The surface this nanobody covers on its target, a DUF2023 domain-containing protein from Alphaproteobacteria, combines nonpolar helix and strand residues with neighboring loops and several charged side chains.

Target sequence: MDQTVGVSAGCLGVLPQYLYEFHKGVRHLFMLTLCPGDAARAQARLEQDSIPCYLHAAGTSKTNLFFGRPACIETVRRIVTKPLCCLTPEEDFILGTLLGYDREQQCLRFLAMHQTGRPVAIRAAAH

Starting nanobody: QVQLVESGGGLVQAGGSLRLSCAASGAIDSLYLMTWFRQAPGKEREFVAAVDLDSGETTYLPSVKGRFTISRDNAKNTVYLQMSSLKPEDTAVYYCGGAVENPSGDYRPDIYWGQGTQVTVSS

Computed backbone of the complex, before any changes:
Amino acid sequence: MDQTVGVSAGCLGVLPQYLYEFHKGVRHLFMLTLCPGDAARAQARLEQDSIPCYLHAAGTSKTNLFFGRPACIETVRRIVTKPLCCLTPEEDFILGTLLGYDREQQCLRFLAMHQTGRPVAIRAAAH
Amino acid sequence: QVQLVESGGGLVQAGGSLRLSCAASGAIDSLYLMTWFRQAPGKEREFVAAVDLDSGETTYLPSVKGRFTISRDNAKNTVYLQMSSLKPEDTAVYYCGGAVENPSGDYRPDIYWGQGTQVTVSS
């Protein structure tokens, strides 16, 4: 479990809590993983409040719905262009940080992704 | 645990073709996606292709779309990358990846990687 309750939930029922947090300014980017029908309903509700959102298909049975502040959504549009498991460690770090995951946990995850999925020469050459 | 073994890399002339294979074994029941990444000398690693093992949906890096085809076998434990019209810029170590479902619903599932296979395209 990712340990951050608000960002790991795949249920439409948490949208009211996320909207509360959004309007309070506590967090600026949110994600829900929903079936396509529920994602469309959530999108319609967000559009009624003029809240930017981005839909990212995750196969035929799931949609990742992102919503939040305009700059955060534009960032998500540029980096989430492939399956989420296929993000680079850098893209993954940006996304997790924007979603409000614990910063130390994000650093630990970033370091692990560089070690478990890539040869050392890749890190030395990439830049 | 999931183990991934790549094969099929080698040296090929520009314009030629290669077919890479990746066999998954171990605890593969939760495996829902397989993918290919590559890393060329002096470059950041990059996504090449992915296939959703349940729906068959594919995603490709734009620069390889139309030249590369990812596919899977009926048992959903082996994926292939058919590469055609190869260019020197396709030279890289190609890595197979396999993603498993995370019961917690974390948007960032764990992914298992193979050791990589070298593809060299000569002009």
């Amino acid at each position: 479990m990712d340990q951050t309750v608000g960002v790991s939930a795949g249920c439409l029922g948490v949208l009211p809590q996320y909207l509360y947090e959004f309007h309070k300014g506590v967090r600026h980017l949110f994600m829900l993983t929903l079936c396509p029908g529920d994602a469309a309903r959530a999108q319609a509700r967000l559009e009624q409040d003029s809240i930017p959102c981005y839909l990212h298909a995750a196969g035929t049975s799931k949609t990742n719905l992102f919503f939040g502040r305009p700059a955060c959504i534009e960032t998500v549009r540029r980096i989430v262009t492939k399956p989420l498991c296929c993000l680079t460690p850098e893209e993954d770090f940006i996304l997790g940080t924007l979603l409000g995951y614990d910063r130390e946990q994000q650093c630990l995850r970033f370091l692990a992704m560089h070690q478990t999925g890539r040869p050392v020469a890749i890190r030395a050459a990439a830049h | 645990q999931v183990q991934l073994v790549e094969s099929g890399g080698g040296l090929v002339q520009a314009g030629g073709s290669l077919r890479l294979s990746c066999a998954a074994s171990g605890a593969i029941d939760s495996l829902y996606l397989m993918t290919w990444f590559r890393q060329a000398p002096g470059k950041e690693r990059e996504f090449v292709a992915a296939v959703d093992l349940d729906s068959g949906e594919t995603t490709y890096l734009p620069s390889v779309k139309g030249r590369f085809t990812i596919s899977r076998d009926n048992a959903k434990n082996t994926v292939y990358l058919q590469m055609s019209s190869l260019k020197p810029e396709d030279t890289a170590v190609y890595y197979c990846g396999g993603a498993v479902e995370n019961p917690s619903g974390d948007y960032r599932p764990d992914i298992y990687w193979g050791q990589g296979t070298q593809v060299t395209v000569s002009s």

All structures and outcomes here are model predictions, not experimental results. Numbering is sequential along each chain, without an antibody scheme. Edits always alter the binder and are made on the reference, the best design so far, which stays until another beats it.

Where does R108V with I111P stand relative to the reference? In CDR3, Arg108 forms a salt bridge with target Asp92, and Ile111 grazes target Cys85. Predicted binding falls behind. No reliable pose emerges; losing the charge pair may matter, as may proline's backbone constraint.

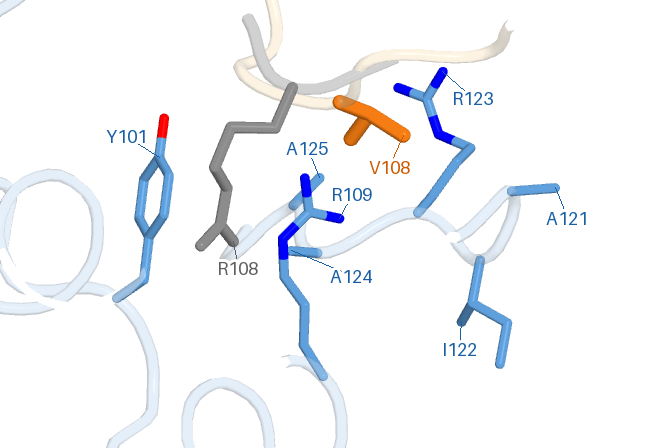
R108V is shown with the old side chain gray, the new one orange, and target residues, including Tyr101 and Arg109, blue. Each close-up shows one of several predicted models, with close polar atoms joined by dashes; the text goes by what most predictions agree on, which may be fewer bonds.

Is L33N with Y107D and R108A an improvement? Leu33 rests on target Pro83, Tyr107 lies among target Met31, Leu84, Leu95, Leu99 and Tyr101, and Arg108 pairs with target Asp92. No, it is a predicted step backward. The pose is uncertain, but aspartate probably suits that nonpolar pocket poorly.

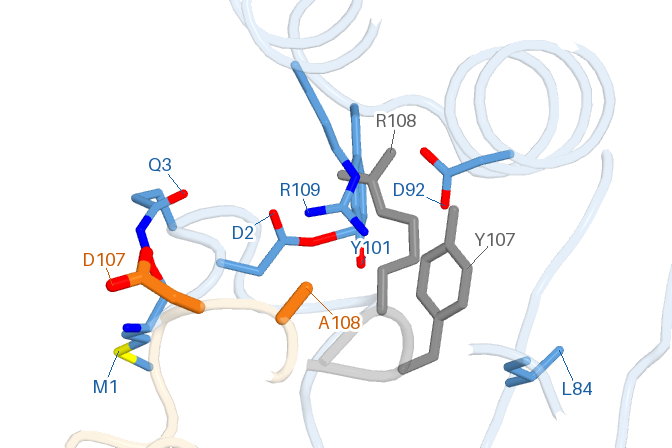
Y107D and R108A are overlaid on the earlier pose, with target Leu84, Asp92 and Tyr101.

What is the likely effect of S55N with R108Y? Ser55 in CDR2 brushes target Thr60, while Arg108 holds its salt bridge. Likely a loss in binding. The new contacts are unresolved, though tyrosine cannot replace arginine's charge.

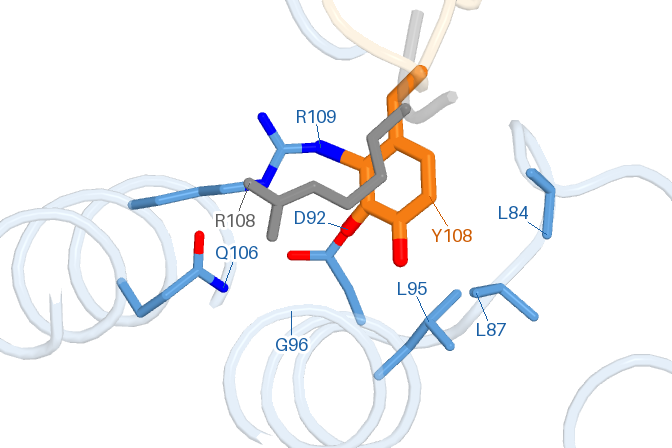
R108Y appears with target Asp92 and Arg109.

If we make Y32T, A50V and S55T, do we lose affinity? Tyr32 and Ser55 skim target Cys85 and Thr60, respectively, and Ala50 meets target Pro83. Yes, predicted affinity falls. Without a dependable pose, the cause remains open.

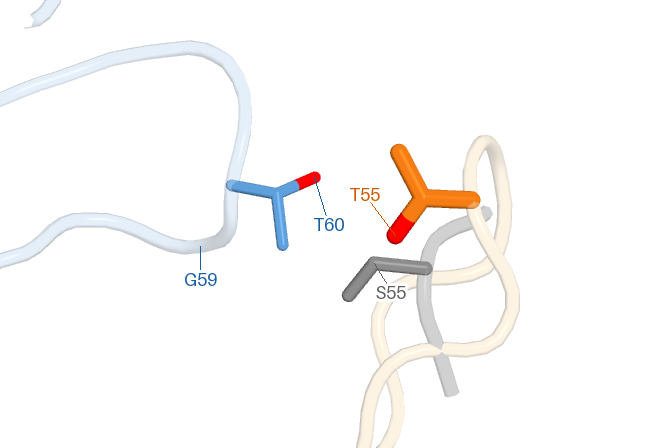
S55T appears with target Gly59 and Thr60.

Is D52S with E57W a good or bad idea for binding? In CDR2, Asp52 hardly reaches target Gly59, and Glu57 has no lasting contact. A good idea: predicted affinity rises, and both edits enter the reference. Ser52 hydrogen-bonds to the target's Gly59 backbone, while Trp57 covers target Ala57, Gly59 and Pro83. The pose shifts, adding a salt bridge from binder Asp106 to target Arg109. A small hydrogen-bonding group and a broad ring plausibly suit this uncharged patch better than two acids.

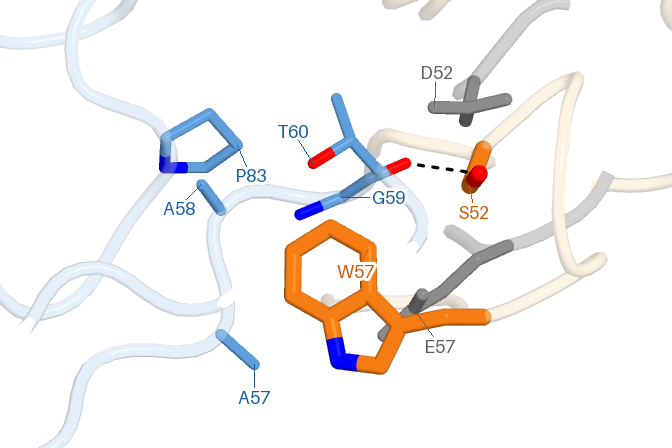
E57W and D52S appear with target Ala57, Gly59 and Pro83.

Where does the design with S30I, D54E and N102P stand? Only Asp54 touches the target, lightly, at Thr60 and Ser61. It is predicted to be ahead and becomes the reference. In a shifted pose, Glu54 lies against target Thr60 and hydrogen-bonds to the target's Ser61 backbone. Its longer reach may help, although Ile30 and Pro102 could contribute without steady contacts.

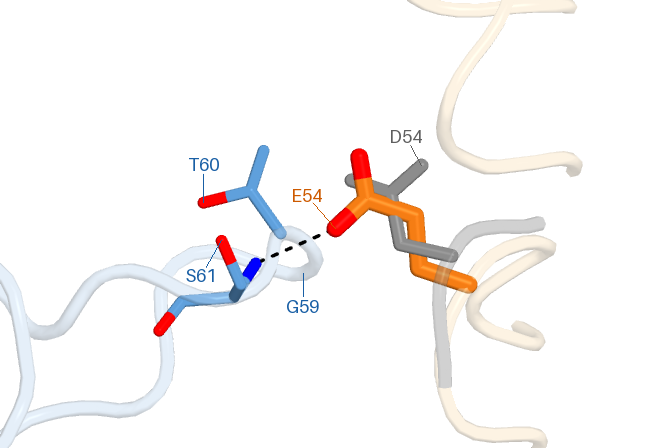
D54E appears with target Gly59, Thr60 and Ser61.

Is L33A with E54D an improvement? Leu33 in CDR1 contacts target Pro83, and Glu54 holds target Thr60 and Ser61. No, it is a large predicted step backward. No trustworthy pose results; both shorter side chains may fail to reach their partners.

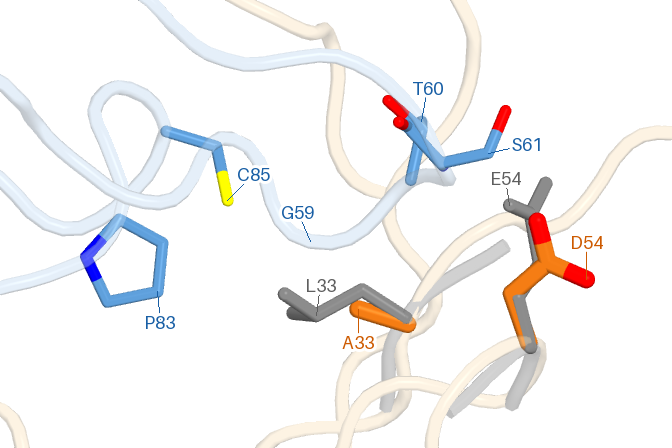
E54D and L33A are overlaid on the earlier pose, with target Thr60, Ser61 and Pro83.

What should we expect from S52D, E54T and R108M? Ser52 and Glu54 bond to the target backbone, as Arg108 does at target Leu84, Cys85 and Leu87, alongside its salt bridge. Likely a large loss in binding. The pose moves, Asp52 and Thr54 disengage, and Met108 merely leans on target Asp92 and Arg109. The missing polar bonds probably explain the drop.

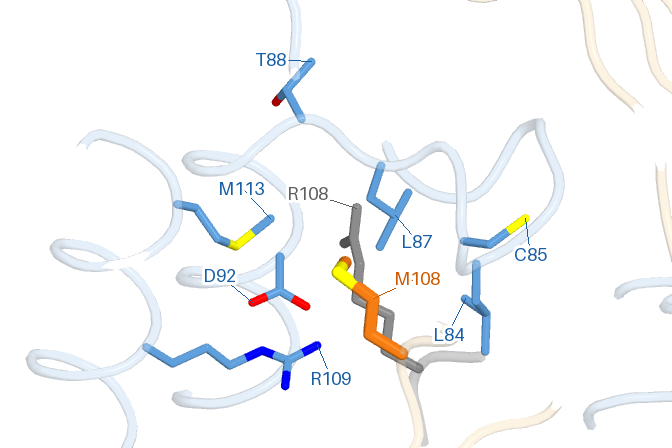
R108M appears with target Cys85, Asp92 and Arg109.

If we make Y32F and E101P, do we lose affinity? Tyr32 in CDR1 now rests on target Gly59 and Thr60, while Glu101 in CDR3 has no stable partner. No, predicted affinity rises greatly, and both edits are carried forward. Phe32 keeps those contacts, Pro101 makes no steady ones, and binder Asp106 and Tyr107 gain target Ile122. Contacts hardly explain so large a gain; proline may preshape CDR3, or shedding the hydroxyl may ease burial of the ring.

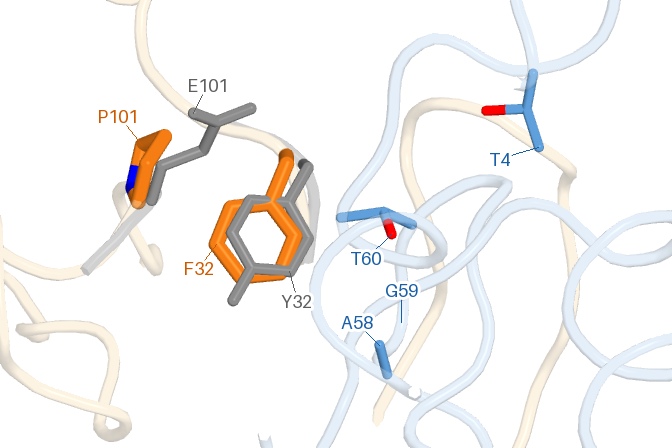
Y32F and E101P appear with target Gly59 and Thr60.

Are S52Y, S55K and T59S a good idea together? Ser52 bonds to target Gly59, Ser55 is unengaged, and binder Thr59 meets target Pro83. A bad idea: predicted binding drops sharply. Tyr52 and Lys55 find contacts, but the Gly59 hydrogen bond disappears and Ser59 only skims the target. Tyrosine's bulk may drive the accompanying pose shift.

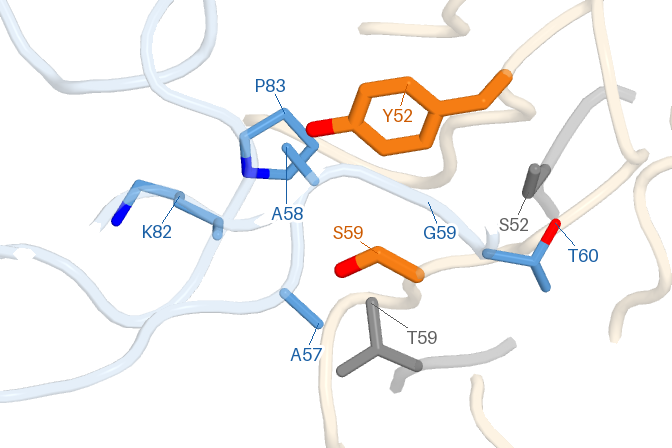
S52Y and T59S appear with target Ala58, Gly59 and Pro83.

Where do W57R, Y107N and D110Q leave the design? Trp57 spans target Ala57, Gly59 and Pro83, Tyr107 fills its pocket and hydrogen-bonds to target Asp92 and Gly96, and Asp110 pairs with target Arg118. Far behind the reference, by prediction. Placement is uncertain, but removing two rings and a salt bridge is plausibly costly.

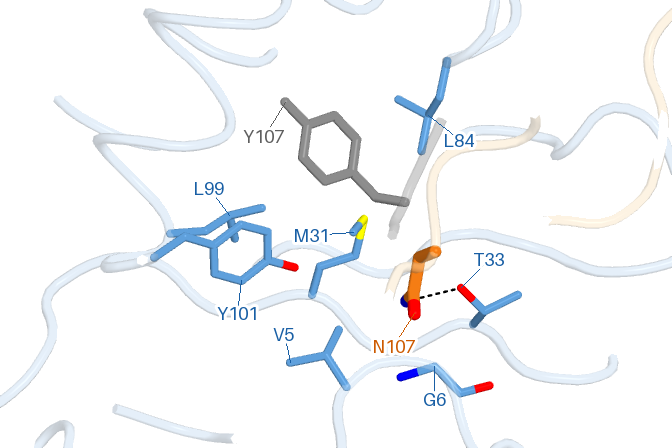
Y107N appears with target Met31, Leu84, Leu99 and Tyr101.

Does F32S with T59A improve binding? Phe32 covers target Gly59 and Thr60, and binder Thr59 touches target Pro83. No, it is a computed step backward. Both smaller replacements scarcely reach those partners, suggesting that side-chain volume matters here.

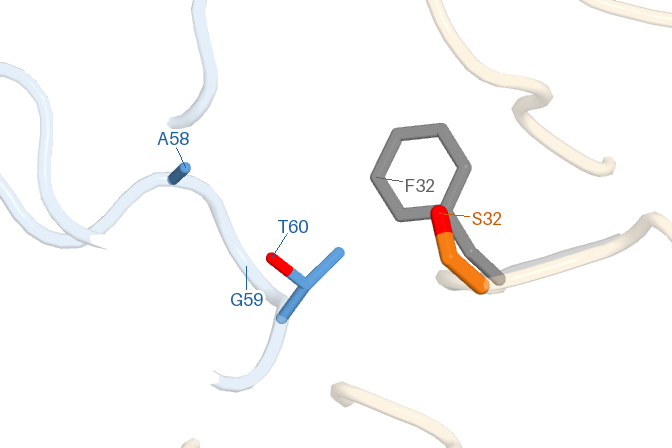
F32S appears with target Ala58, Gly59 and Thr60.

What is the likely effect of L33K with D106T? Leu33 sits against target Pro83, while Asp106 pairs with target Arg109 and touches target Ile122. Likely a heavy loss in binding. With the pose unresolved, a charge at a nonpolar contact and a missing salt bridge are both possible causes.

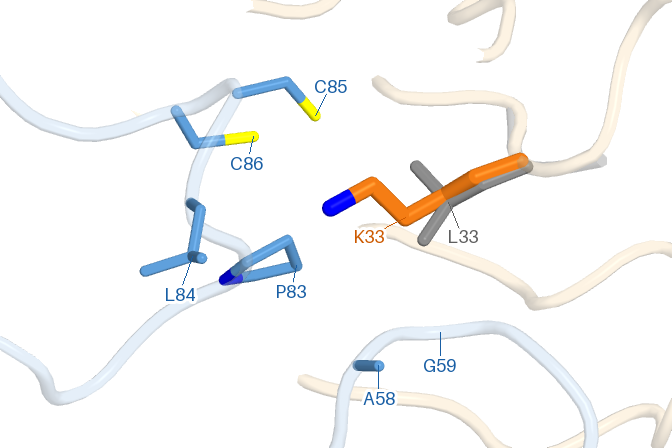
L33K is overlaid on the earlier pose, with target Pro83 and Cys85.

Do F32E and D106F cost affinity? Phe32 lies on target Gly59 and Thr60, and Asp106 offsets the charge of target Arg109. Yes, predicted affinity falls steeply. Glu32 retains only Thr60, and Phe106 meets target Tyr101 and Arg109. That packing apparently cannot make up for the lost salt bridge and loop coverage.

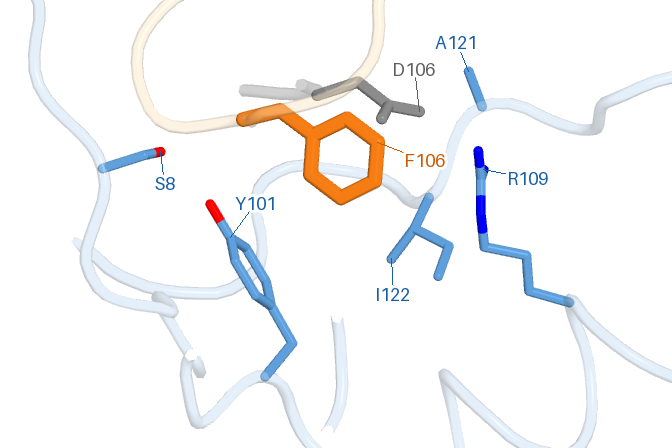
D106F appears with target Tyr101, Arg109 and Ile122.

Is combining L33I, S104N and Y107N a good or bad idea? Leu33 contacts target Pro83, Ser104 grazes target Ile122, and Tyr107 occupies the pocket. A bad idea: modelled binding is much weaker. The pose shifts, Ile33 trades Pro83 for target Gly59 and Cys85, and Asn104 has no steady partner. Asn107 touches target Met31 and hydrogen-bonds to target Thr33, but seems too small and polar to replace the ring.

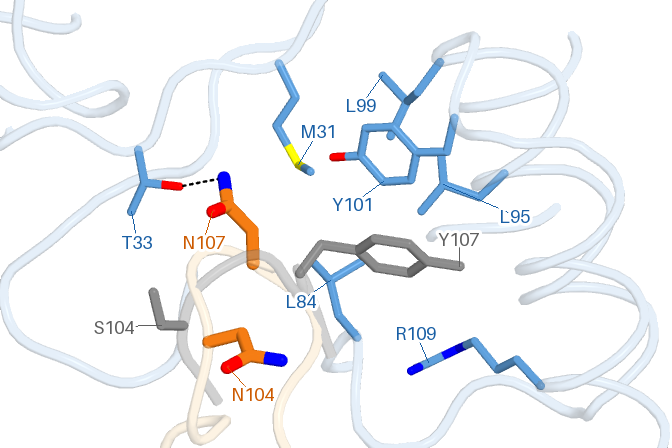
Y107N and S104N appear with target Met31, Thr33 and Leu95.

Where does A99N with D106N stand? In CDR3, Ala99 nestles against target Cys85, and Asp106 pairs with target Arg109. Predicted binding is far behind the reference. No pose is dependable, though crowding at binder position 99 or neutralizing 106 could be responsible.

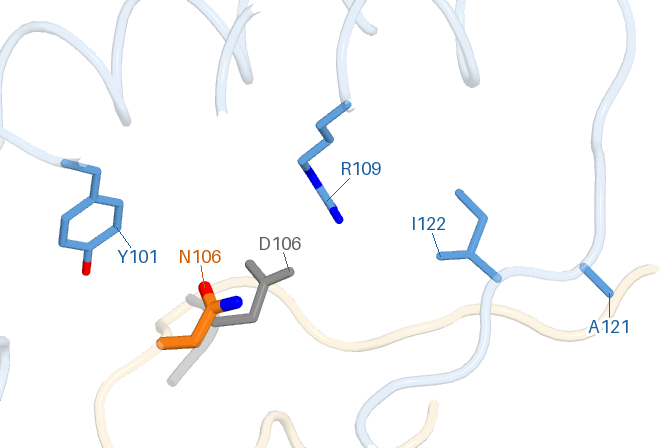
D106N appears with target Arg109 and Ile122.

Is L33R with G105M and Y107M an improvement? Leu33 meets target Pro83, the Gly105 backbone hydrogen-bonds to target Tyr101, and Tyr107 supplies both packing and hydrogen bonds. No, it is a major predicted setback. The contacts are uncertain; added charge, bulk in place of glycine and the lost ring could each contribute.

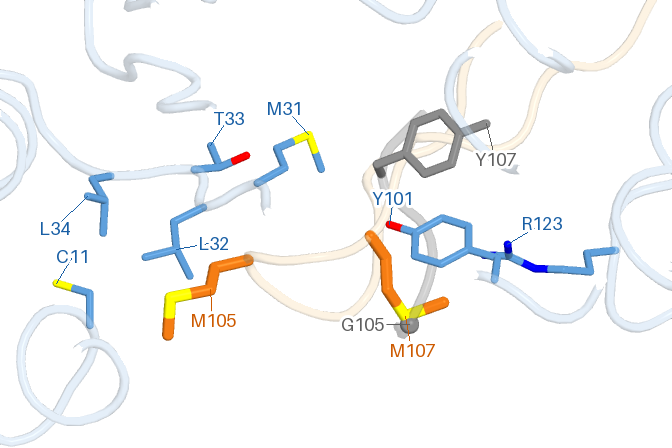
Y107M and G105M appear with target Met31 and Tyr101.

The best design overall carries S30I, Y32F, D52S, D54E, E57W, E101P and N102P. It has a confidently modelled interface and is predicted to bind far better than the start.

Final sequence: QVQLVESGGGLVQAGGSLRLSCAASGAIDILFLMTWFRQAPGKEREFVAAVSLESGWTTYLPSVKGRFTISRDNAKNTVYLQMSSLKPEDTAVYYCGGAVPPPSGDYRPDIYWGQGTQVTVSS

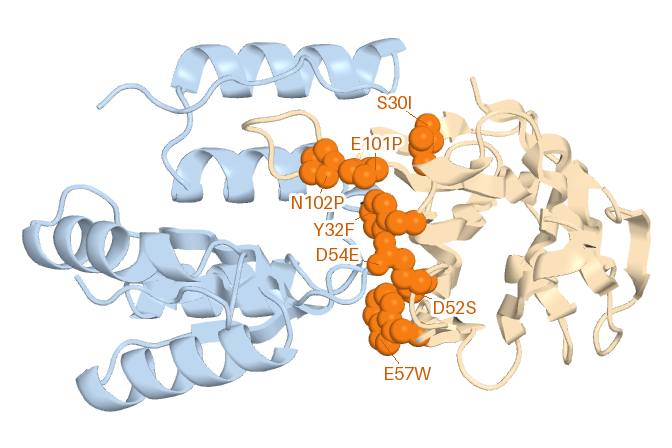
The final complex shows the target pale blue, the binder pale orange, and side chains differing from the start as orange spheres.

The predictions favor a binder whose CDR3 places Tyr107 in the target's nonpolar pocket, flanked by Asp106 and Arg108 opposite target Arg109 and Asp92. Binder Gly105 adds a backbone hydrogen bond, and Asp110 pairs with target Arg118. The target stretch from Pro83 to Cys86 takes mostly nonpolar packing from binder Leu33, Phe37, Phe47, Thr59, Ala99 and Pro109. Around target Gly59 to Ser61, the favored binder has rings at 32 and 57, a small serine at 52 and glutamate's reach at 54. Its prolines at 101 and 102 may help indirectly.

Because the edits come in groups, each position's role is an inference. Taken together, the predictions argue against removing the binder's interface rings, neutralizing 106 or 108, shrinking or charging 33, and adding bulk at 52, 99 or 105.